# Minibinder edits against an archease domain-containing protein from Candidatus Uhrbacteria

Target sequence: MGVTITSIEDARGILQKRKNIPIDEDYIHVILTFVLEIRANLGRNLVEVRLRPESFDRINSAPTVACLAIDALMAGQTPSRKKAYLTFREDGRTVEVKFLHV

Starting binder: SDEELLVKLMRLRGYEVSEEFRKAIEEVYGNPRERLIGFAYAALTFADLSPEDRKELRKAVREFRKNPKGLKRLREVIRRLVEKYEQ

Folding the sequences together gives this model.
């Protein structure tokens, strides 16, 4: 099923499997820190992450990759069959994260 | 430590680093070098640094990520930014 991410290499491997999405090393770390903030807030019904505009734009440029990274990193932290859904607020800074059954 | 200076920098610039976030960093960035990289990227992701300061920190963390000898420069940048934003 899901594998808990325990290293940067695990995160890199997941992201690089998406051959149509060019991902550099900075992006890997930005999205990973973003996901770790989500992980730190899992006790809430809705997680809101406020980002600098540049970071918001980078994550919003590849939201499917972000969702896949979140799902993979959260596999050991959430019940299986839940998927992350992202809403990018119009303020250009806030990303809302929900985990819904599929 | 360099990690605590980055936590302080983030606190000064609008992002409170929770104990849960620290723990999450430590679980994934699993050694001292990686942890420093993780906290530096957290600052780049969340903290309200000026564009020039972000660029300088990003460059320093990139160099350290590629080569451990870059620690000295990264440390210098971190210390300078904390000093700057404390004022």
């Amino acid at each position: 099923m899901g594998v808990t991410i325990t290293s940067i290499e695990d995160a890199r491997g997941i992201l690089q499997k998406r051959k149509n999405i060019p991902i550099d090393e900075d992006y890997i770390h930005v999205i990973l820190t973003f996901v770790l903030e989500i992980r730190a807030n899992l006790g809430r019904n809705l997680v809101e992450v406020r980002l600098r505009p540049e970071s918001f734009d980078r994550i919003n440029s590849a939201p499917t990759v972000a969702c896949l990274a979140i799902d993979a990193l959260m596999a050991g932290q959430t019940p299986s069959r839940k998927k992350a859904y992202l809403t990018f607020r119009e303020d250009g800074r806030t990303v809302e994260v929900k985990f819904l059954h599929v | 430590s360099d990690e605590e200076l980055l936590v302080k920098l983030m606190r000064l610039r609008g992002y409170e680093v929770s104990e849960e976030f620290r723990k999450a960093i430590e679980e994934v960035y699993g050694n001292p070098r990686e942890r420093l990289i993780g906290f530096a990227y957290a600052a780049l992701t969340f903290a309200d640094l000026s564009p020039e300061d972000r660029k300088e920190l990003r460059k320093a963390v990139r160099e350290f990520r590629k080569n451990p000898k870059g620690l000295k420069r990264l440390r210098e940048v971190i210390r300078r930014l904390v000093e700057k934003y404390e004022q």

Every structure and effect on binding described here was a computational prediction, not a measurement.

## 1. Y41H

The Y41H mutant was predicted to bind far less tightly than the template, the best design so far and at this point the starting binder. In the binder's third helix, Y41 had hydrogen-bonded to target D26 and rested against both D26 and H29. With histidine, the complex could not be modelled reliably. The shorter ring probably could not reach as far as the tyrosine hydroxyl.

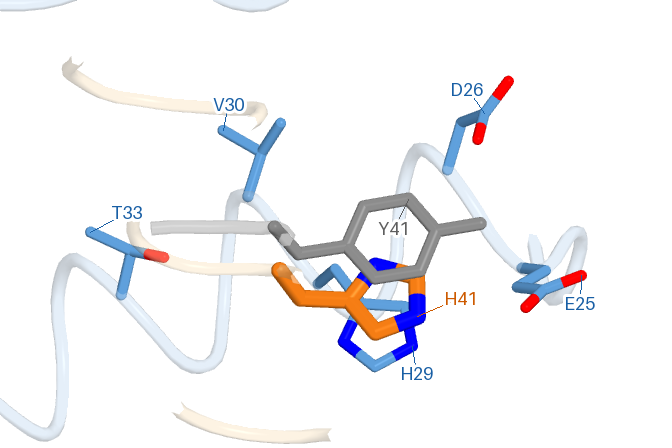
Y41H near target D26, H29 and V30, with the old side chain in gray, the new one in orange and target residues in blue. These views use one predicted model apiece and draw its polar contacts as dashes; some don't hold up in repeat predictions, and the text doesn't count them.

## 2. R65K

Against the target, the R65K mutant was predicted to perform far worse than the template. R65, in the binder's fourth helix, had lain against target E25 and formed a salt bridge with D26. Lysine kept the charge but yielded no dependable binding arrangement, suggesting that arginine's reach or its broad hydrogen-bonding tip mattered too.

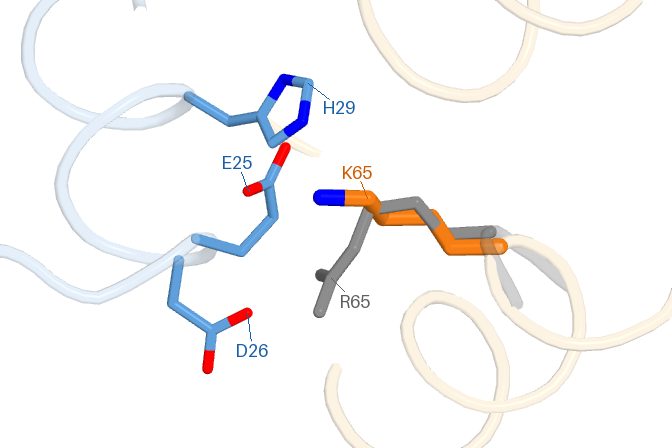
R65K, laid onto the template's pose, near target E25, D26 and H29.

## 3. R65H

With R65H, the binder was expected to bind much more weakly. Histidine only grazed target R12, E25 and H29, and the salt bridge to D26 was gone, as was one between binder R58 and target E54. Histidine is short and mostly neutral, so this result and the lysine one both pointed to a need for arginine's combination of length, shape and charge.

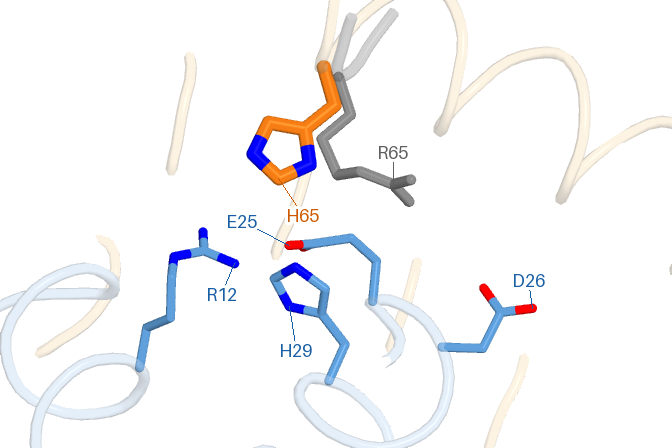
R65H near target R12, E25, D26 and H29.

## 4. T45V

The T45V mutant was predicted to form a tighter complex and became the new template. In the binder's third helix, T45 had hydrogen-bonded to target T33, with backbone-mediated bonds to R52 and S55. Valine kept the backbone pairing with R52, gave up the other bonds and settled against target V30. Replacing a hydroxyl with a methyl of similar size probably suited this partly nonpolar spot.

Elsewhere, binder V28 gained contact with target T6, and binder D48 traded its salt bridge with target R93 for contact with R52. Binder I25 and L49 lost their links to target L36 and R52, respectively.

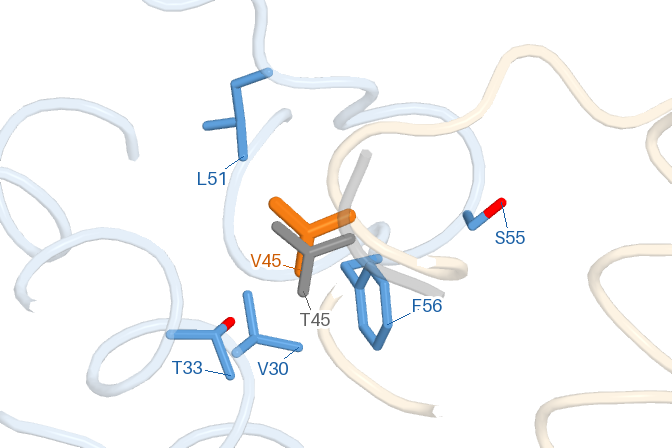
T45V near target V30, T33, L51 and S55.

## 5. F21L

Against the target, F21L was predicted to fare far worse than the template. F21, in the binder's second helix, had covered target L36 and E37, whereas leucine reached only L36. Binder Y41 also lost its packing against target D26, and new contacts, including a salt bridge from binder D48 to target R93, did not compensate. The broad aromatic ring seemed to cover the target helix in a way leucine could not.

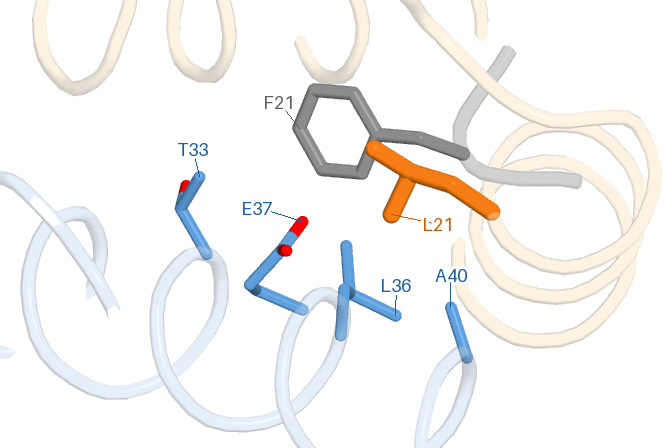
F21L near target T33, L36, E37 and A40.

## 6. F46K

Making F46K was expected to weaken binding greatly. From the binder's third helix, F46 had nestled among target T33, F34, E37 and V49, between a helix and a strand. Lysine replaced that packing with a salt bridge to E37. The binder shifted, and its Y15 lost both a hydrogen bond and packing with the same glutamate. A new charge pair was apparently a poor exchange for a filled pocket.

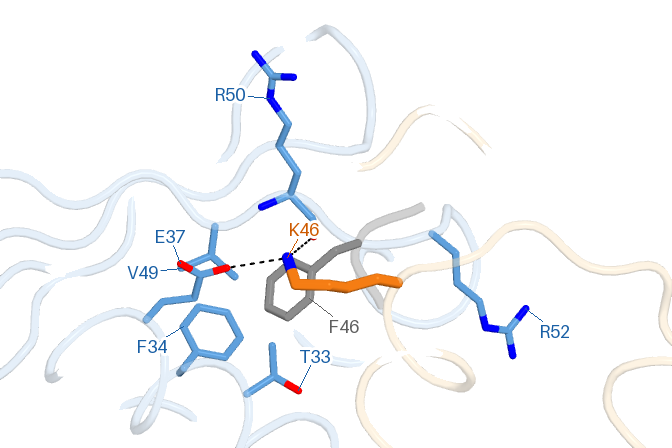
F46K near target T33, F34, E37 and V49.

## 7. D48F

The D48F mutant was predicted to bind about as tightly as the template, which was retained. In this binder loop, aspartate and phenylalanine both leaned against target R52. Either a carboxylate or an aromatic ring can sit favorably beside arginine, which may explain why so large a chemical change made so little difference.

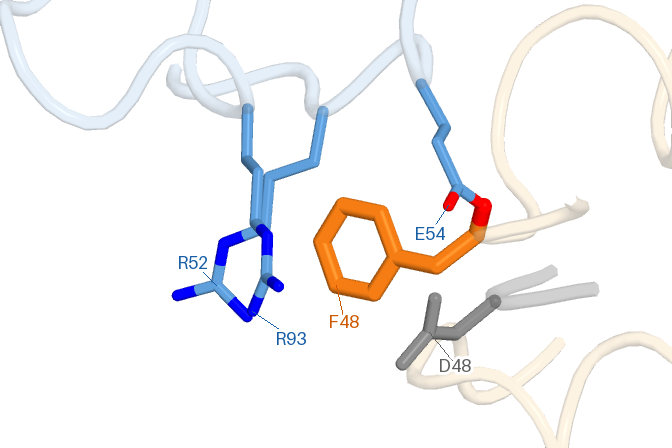
D48F near target R52, E54 and R93.

## 8. R62P

The R62P mutant was predicted to perform worse than the template. R62, in the binder's fourth helix, had lain against target D26 and formed a salt bridge with it, while proline hardly reached that residue. Proline offers no hydrogen-bond donor and tends to distort helices, so either the missing polar contact or backbone strain could have been responsible.

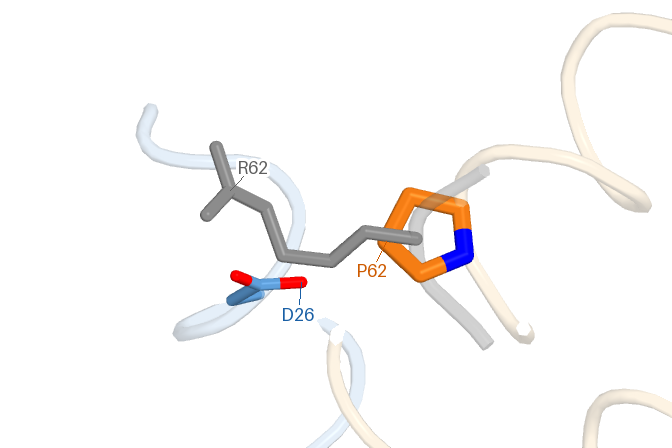
R62P near target D26.

## 9. F46W

With F46W, the binder was expected to bind equally well, and the template stayed unchanged. Tryptophan preserved the contacts with target T33, F34, E37 and V49 and extended to R50, while binder V45 gained contact with target T33. Set beside the lysine result, this suggested that the pocket favored an aromatic ring but did not reward extra bulk.

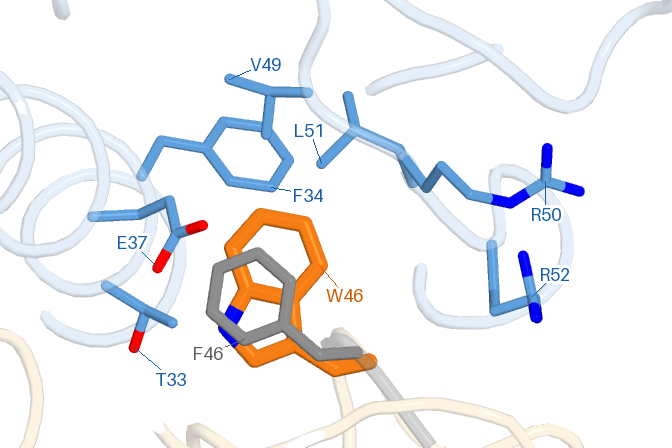
F46W near target T33, F34, E37, V49 and R50.

## 10. V45K

The complex with the V45K mutant was predicted to be far weaker than the template's. Valine had fitted against target V30 while its backbone paired with R52, but lysine left the binder without a credible placement. A site that had accepted threonine and preferred valine probably had little room for a long, charged side chain.

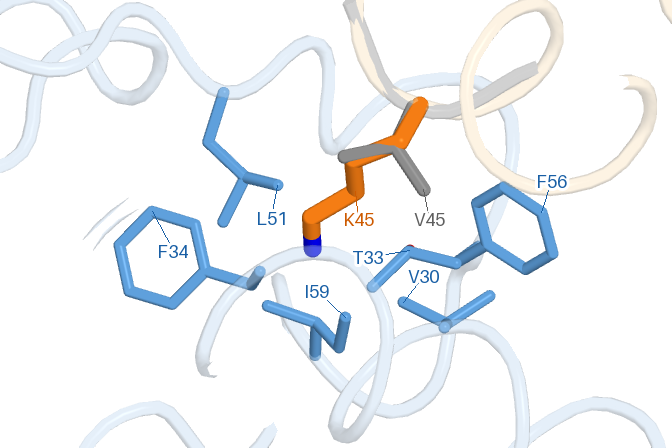
V45K, laid onto the template's pose, near target V30, T33, F34 and L51.

## 11. Y41H

Y41H, now on the template carrying T45V, was again predicted to perform far worse. This time the histidine could be placed, touching and hydrogen-bonding to target H29, but it lost tyrosine's bond and packing with D26. Binder R62 also lost its packing against target D26. Holding H29 alone appeared insufficient, consistent with a need for tyrosine's longer reach.

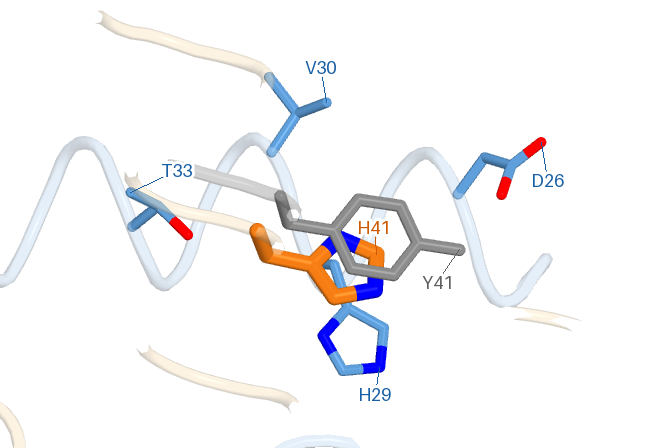
Y41H near target D26, H29, V30 and T33.

## 12. V28N

With V28N, predicted binding fell sharply. V28, in the binder's second helix, had tucked between the target's loop residues I5, T6 and S7 and its helical L32 and L36. No trustworthy complex emerged with asparagine. Its polar amide was probably a poor match for the leucines and isoleucine around it.

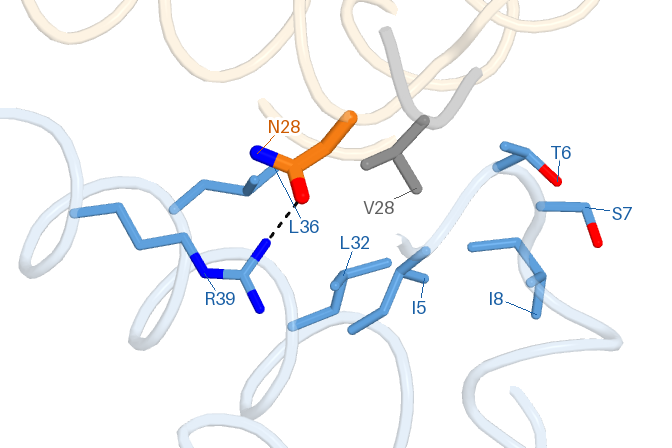
V28N near target I5, T6, S7, L32 and L36.

## 13. Y41K

The Y41K mutant was predicted to bind far less tightly than the template. Lysine might in principle have paired with target D26, but the binder's position became uncertain, with nothing clearly replacing tyrosine's contacts with D26 and H29. Together with the histidine mutants, this implied that the site needed both a ring and a far-reaching hydroxyl.

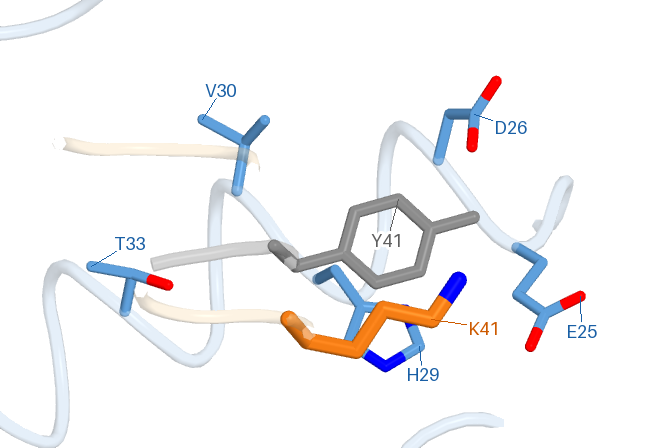
Y41K near target E25, D26, H29 and V30.

## 14. R62Q

Against the target, R62Q was predicted to perform on par with the template and was not carried forward. Glutamine replaced arginine's salt bridge and packing at target D26 with a hydrogen bond to the same residue. Given the proline result, a helix-compatible side chain able to donate a hydrogen bond seemed sufficient, even without a charge.

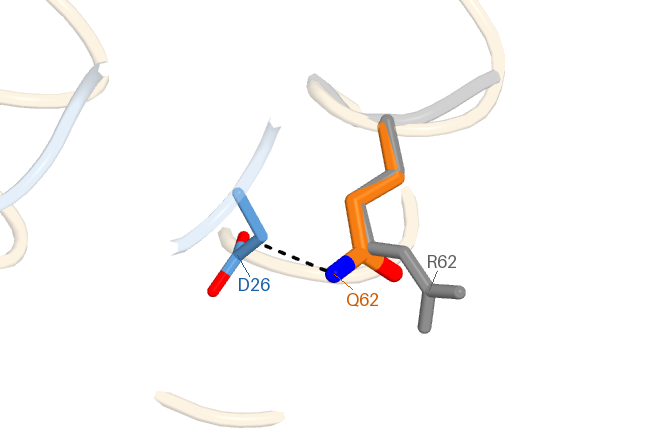
R62Q near target D26.

## 15. Y29K

Making Y29K was expected to leave binding much weaker. Y29, in the loop after the binder's second helix, had contacted target I8, H29, L32 and L36 and hydrogen-bonded to H29. The lysine mutant could not be positioned with any certainty. A slender, charged chain probably could not stand in for a ring that covered nonpolar surface while supplying a polar bond.

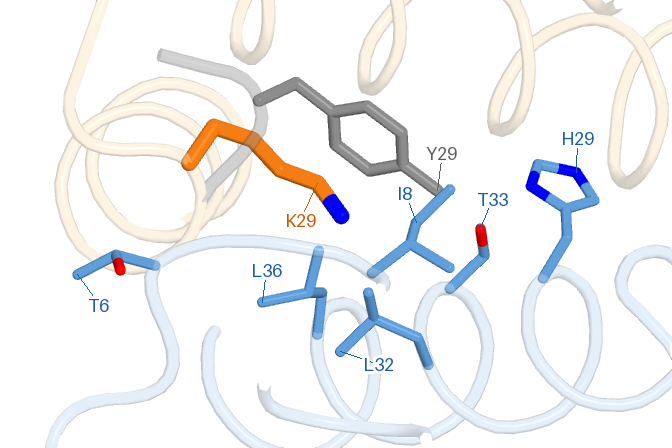
Y29K near target I8, H29, L32 and L36.

## 16. E27I

The E27I mutant was predicted to form a far looser complex than the template. E27, in the binder's second helix, had made a salt bridge with target R39, which isoleucine cannot do, and the mutant had no reliable modelled fit. The charge pair may have helped hold this edge of the interface, although isoleucine's branched shape could also have contributed.

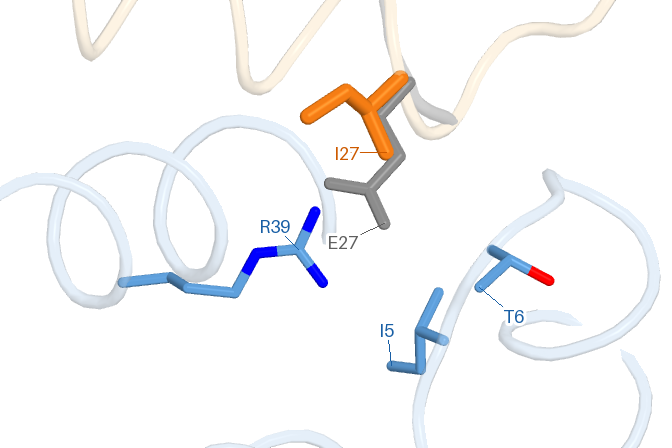
E27I, laid onto the template's pose, near target I5, T6 and R39.

## 17. R54A

The R54A mutant was predicted to outperform the template and replaced it. R54, in the binder's fourth helix, had rested against target S55, and in several earlier models it came close to the like-charged target R52. Alanine only brushed R52. Binder D48 exchanged its packing against target R52 for salt bridges with R50 and R93, and binder L44 gained a backbone hydrogen bond to target R52, while binder Y29 lost contact with target L36. Removing a bulky positive group beside this arginine-rich patch plausibly let the neighboring residues settle better.

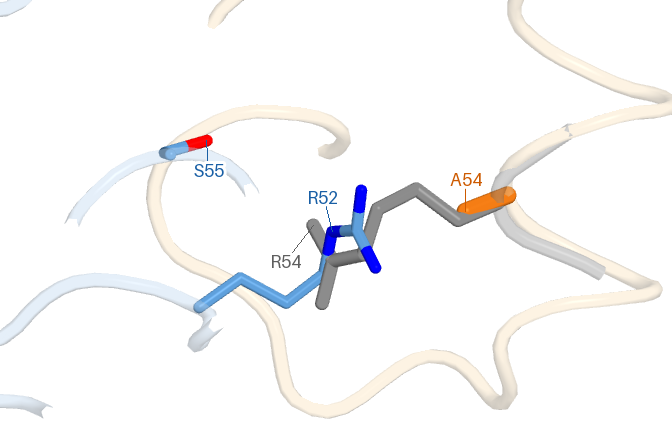
R54A near target R52 and S55.

## 18. R58Q

With R58Q, the binder was expected to bind as well as before, so the template was kept. R58, in the binder's fourth helix, had by now only marginal contact with target D26 and E54, and glutamine merely skimmed D26. Binder D48 lost its salt bridge to target R50 at no evident cost, suggesting that neither that bridge nor binder R58 contributed much.

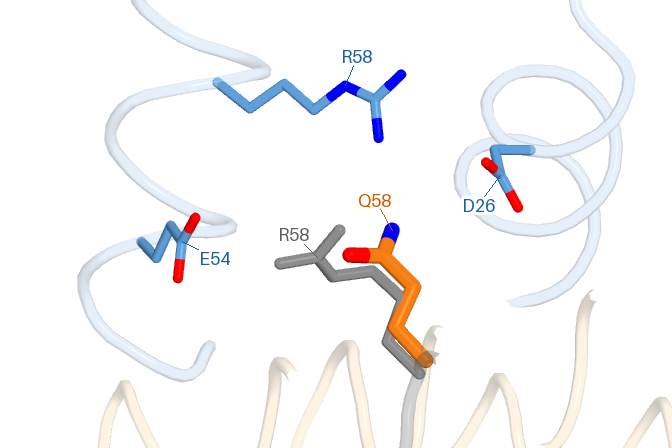
R58Q near target D26, E54 and R58.

## 19. V28N

V28N, now on the template carrying T45V/R54A, was again predicted to bind far less tightly. Asparagine still touched target I5 and L36 and hydrogen-bonded to R39, but it lost L32, and its backbone paired with S7 instead of I8. The salt bridge from binder E27 to target R39 disappeared, as did the contacts of binder Y29 and E34 with target I8. The amide apparently found a polar partner at the expense of the surrounding interface.

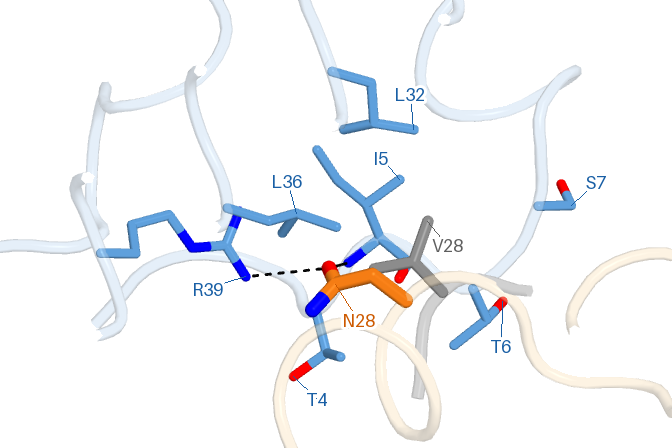
V28N near target I5, S7, L32, L36 and R39.

## The final design and what the target favored

The best design was T45V/R54A, which had a confidently modelled interface and was predicted to bind far better than the starting binder.

Final binder: SDEELLVKLMRLRGYEVSEEFRKAIEEVYGNPRERLIGFAYAALVFADLSPEDAKELRKAVREFRKNPKGLKRLREVIRRLVEKYEQ

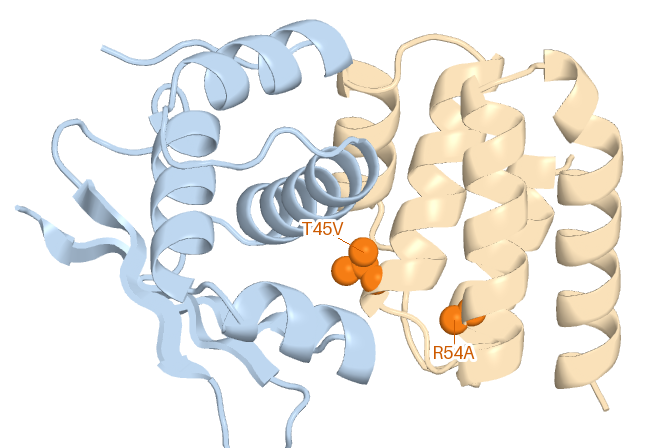
The whole final complex, with the target in pale blue, the binder in pale orange and the side chains changed by T45V/R54A as orange spheres.

The predictions favored shape-matched side chains along the target helix running from D26 to R39. On the binder, these were phenylalanine at 21 over target L36 and E37, valine at 28 against target I5, L32 and L36, and tyrosines at 29 and 41 around target H29. Binder position 45 did best with a compact nonpolar residue beside target V30, and 46 with phenylalanine or tryptophan between the target's helix and strand.

Among polar contacts, the predictions favored binder E27 opposite target R39, and binder Y41 and R65 at target D26, with either arginine or glutamine at binder 62. Near target R52, alanine was preferred to arginine at binder 54, while binder 48 and 58 tolerated the edits tried.

The predictions argued against lysine at the binder's packing positions 29, 41, 45 and 46, a polar amide at 28, isoleucine at 27 and proline at 62. They also disfavored seemingly mild replacements that shortened a side chain's reach, as in F21L, Y41H and R65K.